A binder for this site on a Sphingomonas DUF6894 domain-containing protein faces a mixed chemical problem: it must cover hydrophobic side chains while accommodating the acidic and polar groups around them. Here the binder is a nanobody. The structures and binding outcomes are all computed predictions, with no experimental measurements behind them.

Target sequence: MPRFYLHVFNDASVLDTEGSELPDLEAAARDAVQGIRELIAEEVVAGRPISRQHRIEIQDEDGAHLRTVFFGDVLRLRD

Starting nanobody: QVQLQESGGGLVQAGGSLRLSCAASGRTDSIDGMAWFRQTPGKEREFVAAISLKSDRTLYADSVKGRLTISRGNAKNTVSLQMNVLKPDDTAVYYCAADDRRIRFRYSYWGQGTQVTVSS

The predicted pose of the binder on its target:
Amino acid sequence: MPRFYLHVFNDASVLDTEGSELPDLEAAARDAVQGIRELIAEEVVAGRPISRQHRIEIQDEDGAHLRTVFFGDVLRLRD
Amino acid sequence: QVQLQESGGGLVQAGGSLRLSCAASGRTDSIDGMAWFRQTPGKEREFVAAISLKSDRTLYADSVKGRLTISRGNAKNTVSLQMNVLKPDDTAVYYCAADDRRIRFRYSYWGQGTQVTVSS
Repeated sequence: MPRFYLHVFNDASVLDTEGSELPDLEAAARDAVQGIRELIAEEVVAGRPISRQHRIEIQDEDGAHLRTVFFGDVLRLRD
Repeated sequence: QVQLQESGGGLVQAGGSLRLSCAASGRTDSIDGMAWFRQTPGKEREFVAAISLKSDRTLYADSVKGRLTISRGNAKNTVSLQMNVLKPDDTAVYYCAADDRRIRFRYSYWGQGTQVTVSS
């Protein structure tokens, strides 16, 4: 299976050192969405603001950029 | 259970260079990556650079690309930050951080920081 690297760009900007073996880019994107949900939950519990521009960037083994998943696109708010 | 110790801070004139070092000790077997952050008074801590201890992959903040370089040190679980063409805006306390492979998407360990002061 191909390996994907999911780097977090938030206030801490965390390098994914190991990567994950996943069947395809859509699987990596789903994993990124779930990671963002967990990070958003932590910020909410801590009372900290959520930035729409924080994101996970998905790269392949060669470091090529494949997809960006923004916190703002994962967060769902209703009026 | 993991201690991070920064060294190499100090006073330097603008345009000068400085090399910071950070060593991890204690129960370090779960550390896969290390990073540098910096903080000026009254501002939030800012990411500078990170490196994988497994692959040497690196990540840099856009504001420091081309001037600051993270690399592995000579000793195990040691990283360095080479800082070139320093500007007064680079004045900050520089913190070392390390991850823990068991906890995704965050840094688990932090040093006490080393002061870098760039005078004009």

Numbering runs sequentially along each chain and follows no antibody scheme. Of the binder's three variable loops, CDR1 starts beside target E18, CDR2 meets target residues including F9, L15 and T17, and CDR3 reaches the target's helical surface from D31 to E42.

## Round 1: D99→I

Binder D99, in CDR3, only grazes target T17. All told, the D99→I variant is predicted to bind more strongly. The isoleucine rests against target L15, and binder Y107 gains contact with target A12 and a hydrogen bond to the S13 backbone, although some CDR1 and CDR2 contacts lapse. A hydrocarbon probably suits this nonpolar neighbourhood better than a carboxylate. The substitution is carried forward.

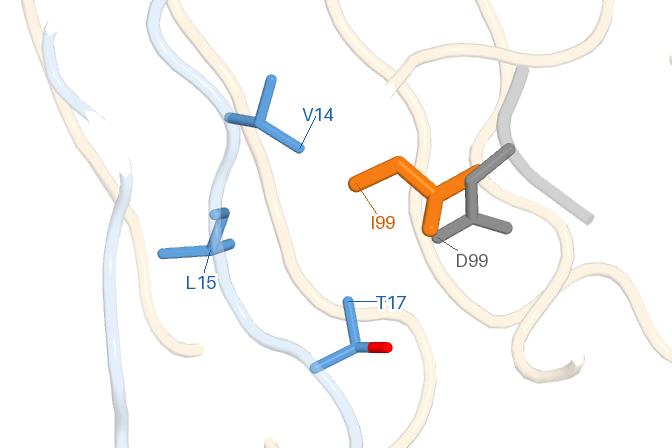
D99→I near target V14, L15 and T17, with the old side chain gray, the new one orange and target residues blue. These views use one predicted model apiece and draw its polar contacts as dashes; the text counts only contacts that most of the models share.

## Round 2: R104→N

In CDR3, R104 forms a salt bridge with target D31. R104→N appears to impair predicted binding severely. The variant cannot be placed reliably on the target. Short, neutral asparagine presumably cannot replace the charge pair.

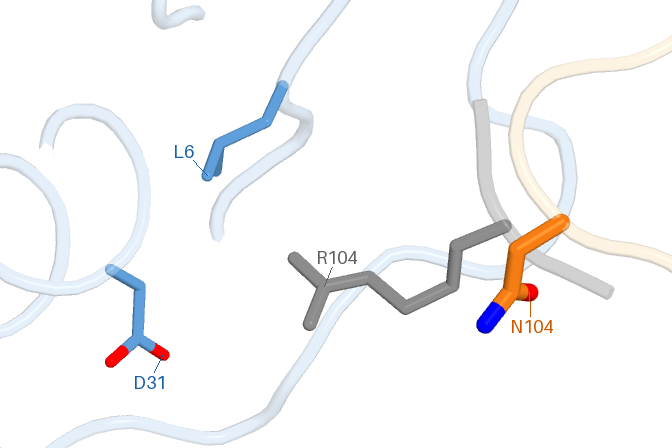
R104→N with target L6 and D31.

## Round 3: G33→Q

Binder G33, in CDR1, brushes target T17. With G33→Q in the binder, predicted affinity falls sharply. Glutamine lies against target T17 and hydrogen-bonds to it and to the L15 backbone, but binder I99 leaves target L15 and binder L59 shifts from target F9 to L15. The added bulk may unsettle more than its hydrogen bonds repay.

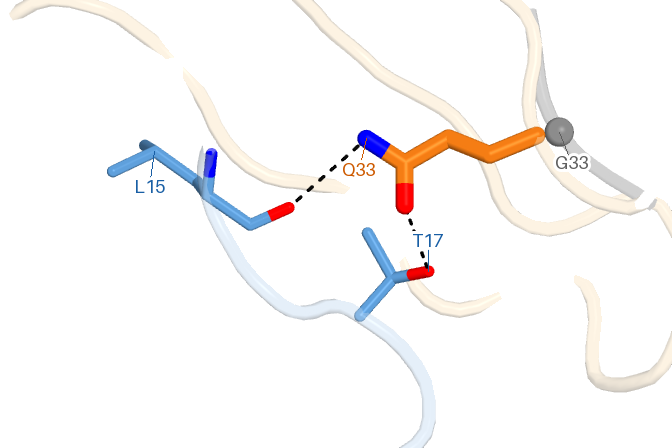
G33→Q with target L15 and T17, the old binder superimposed on the new pose.

## Round 4: K54→D and Y107→F

In CDR2, K54 skims target T17 and E18; in CDR3, Y107 contacts target A12 and V14 and hydrogen-bonds to the S13 backbone. The pair yields a binder expected to grip far less firmly than the running best. No dependable pose emerges. Placing an acid near target E18 or removing the tyrosine hydroxyl could each be responsible.

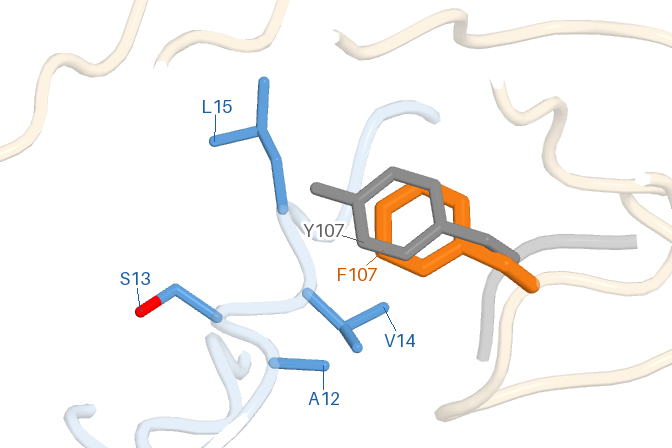
Y107→F with target A12, S13, V14 and L15.

## Round 5: R106→Y

Binder R106, in CDR3, makes a salt bridge with target E42. R106→Y makes the modelled nanobody bind worse. Tyrosine meets target L39, but this nonpolar contact apparently fails to compensate for the lost charge pair.

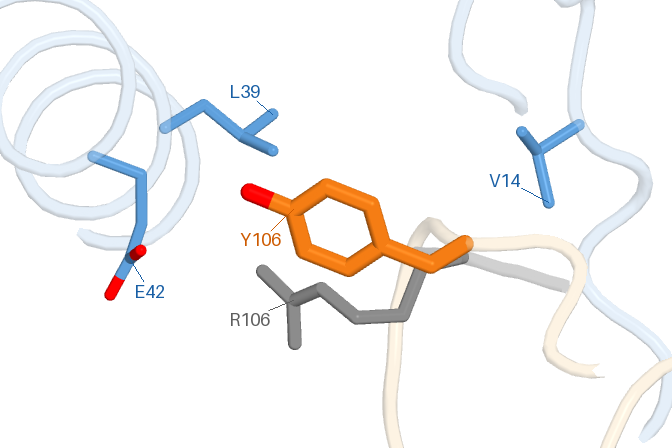
R106→Y with target V14, L39 and E42.

## Round 6: L59→I and R101→Y

In CDR2, L59 sits against target F9, while R101 in CDR3 scarcely reaches target E18. Taken together, the substitutions impair predicted binding. Isoleucine contacts both target F9 and L15, and tyrosine remains marginal at target E18. These contacts do not explain the decline.

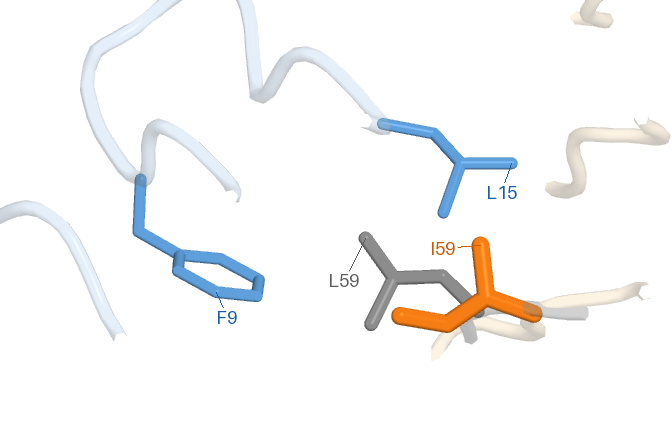
L59→I with target F9 and L15.

## Round 7: D32→N and F105→I

Binder D32, in CDR1, contacts target T17, and F105 in CDR3 nestles among target V8, G35, L39 and I56. Overall, this variant is predicted to bind much more weakly. Its placement is uncertain. Isoleucine may underfill the hydrophobic pocket, though its effect cannot be separated from that of D32→N.

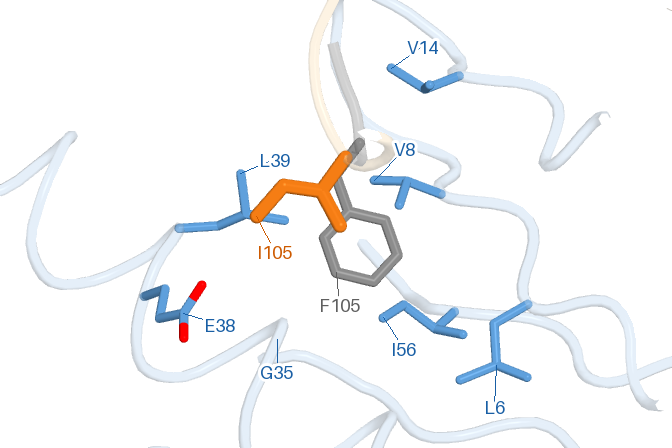
F105→I amid target residues including V8, G35, L39 and I56.

## Round 8: I99→V

Binder I99 rests on target L15. I99→V appears to weaken computed binding. Valine, one carbon smaller, only skims target V14, L15 and T17, suggesting that this position needs reach as well as hydrophobicity.

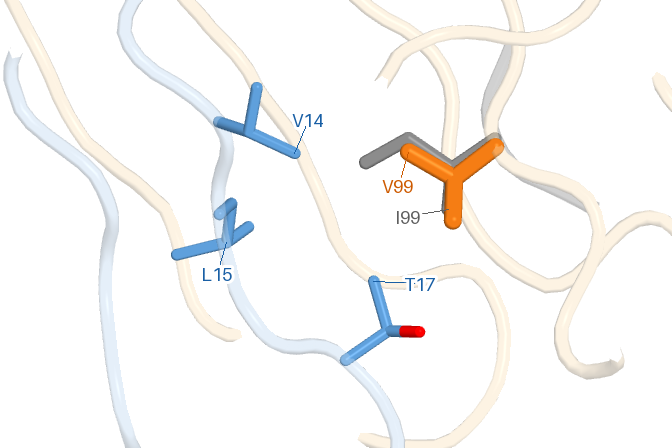
I99→V with target V14, L15 and T17.

## Round 9: A50→S and L59→T

Within CDR2, A50 has no consistent target partner and L59 contacts target F9. When both substitutions enter the binder, predicted affinity drops steeply. Serine finds no stable partner either, and threonine meets target L15 instead of F9. Hydroxyls may be costly beside this nonpolar patch, but neither substitution is tested alone.

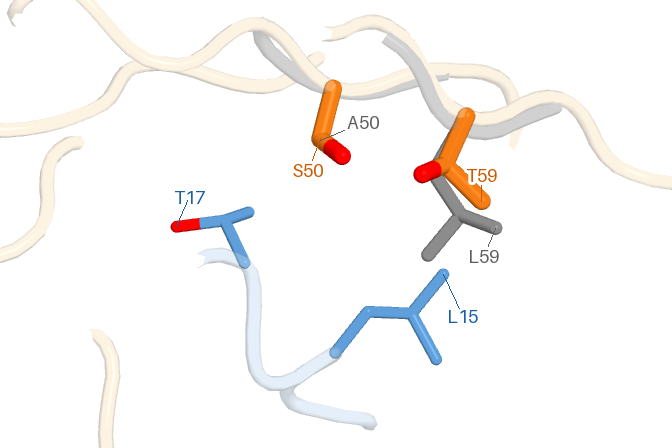
L59→T and A50→S with target L15 and T17, the old binder superimposed on the new pose.

## Round 10: S52→A and Y107→R

Binder S52, in CDR2, lies against target T17, and binder Y107 spans target A12 to V14. The pair produces a binder predicted to hold far less firmly than the running best. No trustworthy arrangement is found. Losing the aromatic ring is a plausible cause, although losing the serine hydroxyl may contribute.

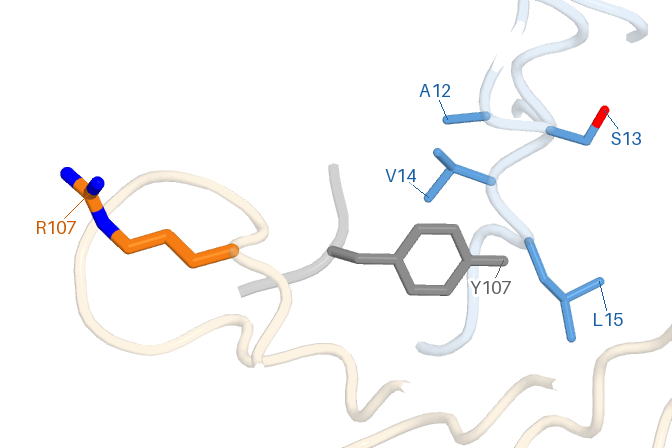
Y107→R with target A12 to L15, the variant superimposed on the earlier design's pose.

## Round 11: A50→Y

Binder A50 still lacks a persistent target contact. A50→Y makes predicted binding much worse. Tyrosine reaches target T17, while binder L59 trades target F9 for L15. The large ring probably crowds the interface despite adding a contact.

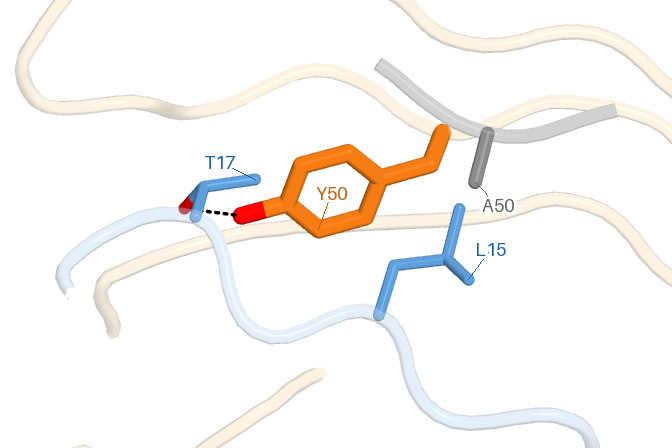
A50→Y with target L15 and T17.

## Round 12: R57→S

In CDR2, R57 makes glancing contacts with target Y5, H7, L15, Q59, D60, E61 and G63. R57→S merits attention because it improves predicted binding. Serine merely brushes target L15, but binder L59 now settles against that residue while retaining target F9. Removing a long, flexible side chain with no firm partner may let its neighbours fit better. The substitution joins D99→I in the running best.

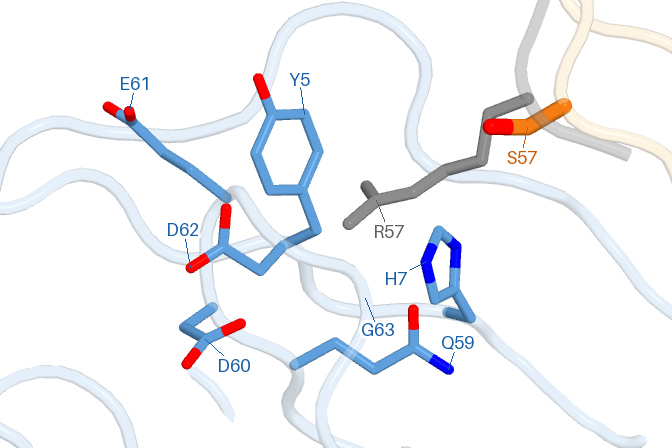
R57→S with target Y5, H7 and Q59 to G63.

## Round 13: S55→T and I99→D

Binder S55, in CDR2, has no regular partner, while binder I99 now contacts target V14 and L15. On balance, the double variant is predicted to bind far more weakly. Threonine remains unengaged, and aspartate gives up the hydrophobic contacts to graze target T17. Round 1 points to aspartate as the likely cause, without excluding a cost from S55→T.

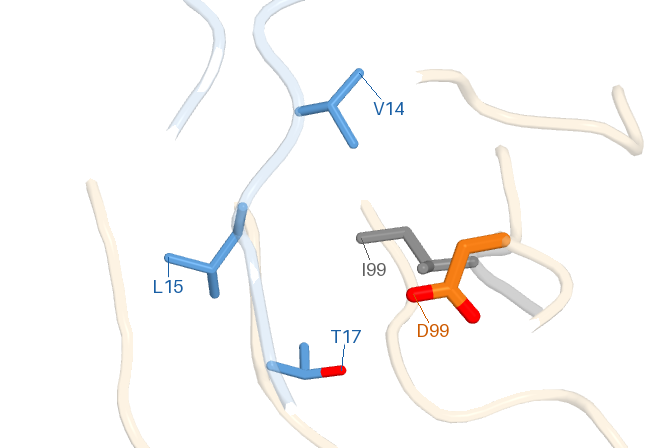
I99→D with target V14, L15 and T17.

## Round 14: D32→G and R101→K

Binder D32 rests against target T17, and binder R101 lightly touches target T17 and E18. Together, the substitutions appear to improve modelled binding. Glycine makes only faint contact, while lysine lies against target E18. Removing an acid near E18 may ease repulsion, or lysine may fit better than arginine. Their contributions are unresolved, and both are carried forward.

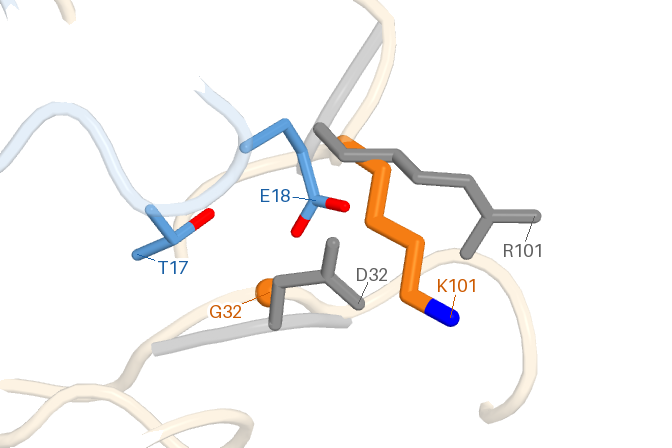
D32→G and R101→K with target T17 and E18.

## Round 15: L59→V

Binder L59 contacts target F9 and L15. With L59→V in place, predicted affinity holds about level. Valine keeps only the L15 contact, suggesting that reaching F9 is dispensable in this design. The running best retains leucine.

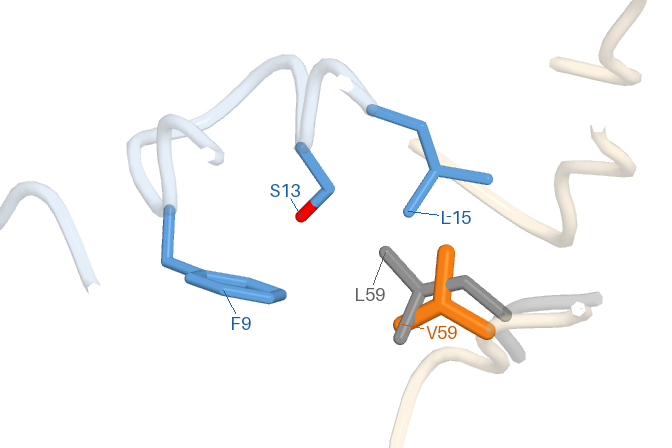
L59→V with target F9, S13 and L15.

## Round 16: Y107→Q

Binder Y107 covers target A12 and V14 and hydrogen-bonds to the S13 backbone. Y107→Q yields a binder expected to grip much less firmly than the running best. Glutamine preserves those interactions, and although binder F47 loses target A12, other contacts form. The contacts alone do not explain so large a loss; perhaps a ring buries this surface more effectively.

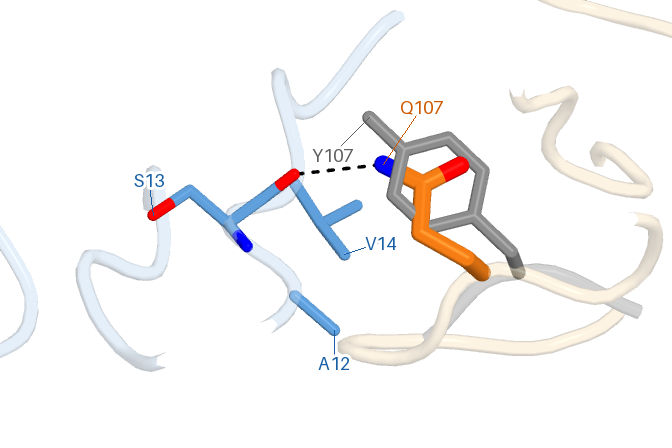
Y107→Q with target A12, S13 and V14.

## Round 17: Y107→R

The same tyrosine, lying along target A12 to V14, now becomes arginine with no accompanying substitution. Y107→R makes the nanobody bind far worse in the prediction. No reliable pose results. A flexible, charged side chain seems a poor replacement for the ring, and could alone account for the loss in round 10.

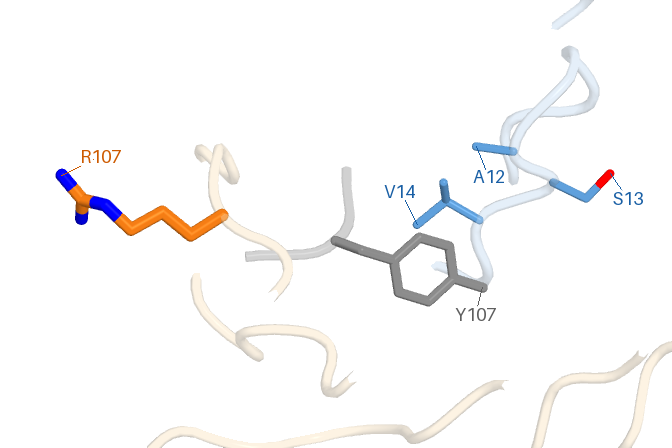
Y107→R with target A12, S13 and V14, the variant superimposed on the earlier design's pose.

## The resulting design

The overall best, from round 14, carries D32→G, R57→S, D99→I and R101→K. It is predicted to bind far better than the starting nanobody, and its interface is modelled with confidence.

Final sequence: QVQLQESGGGLVQAGGSLRLSCAASGRTDSIGGMAWFRQTPGKEREFVAAISLKSDSTLYADSVKGRLTISRGNAKNTVSLQMNVLKPDDTAVYYCAAIDKRIRFRYSYWGQGTQVTVSS

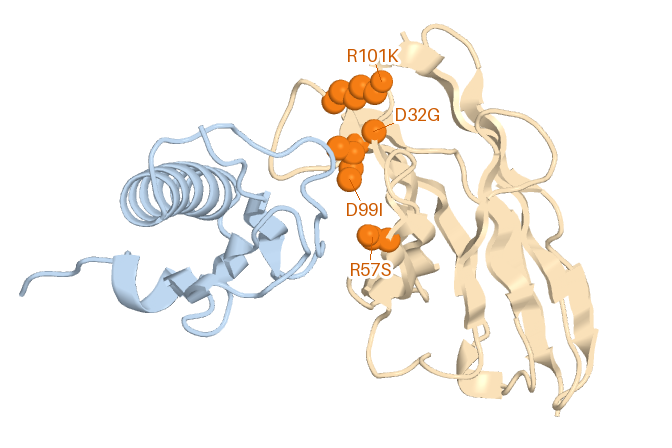
The final complex, with the target pale blue, the binder pale orange and side chains that differ from the start as orange spheres.

Against this target, the predictions favor a hydrophobic CDR3 surface bordered by positive charges. Binder position 99 suits isoleucine beside target V14 and L15, and position 107 suits tyrosine along target A12 to V14. Binder F105 fills the pocket of target L6, V8, G35, L39 and I56, though it is never varied alone. Binder R104 and R106 pair with target D31 and E42, while binder K54 and K101 meet target E18.

Around this core, the predictions favor small binder residues: glycine at 33, alanine at 50, serine at 57 and, in combination with K101, glycine at 32. Either leucine or valine serves at 59. They disfavor an acid or a shorter side chain at 99, glutamine or arginine at 107, loss of either arginine salt bridge, and added bulk at 33 or 50, even when that bulk makes new contacts.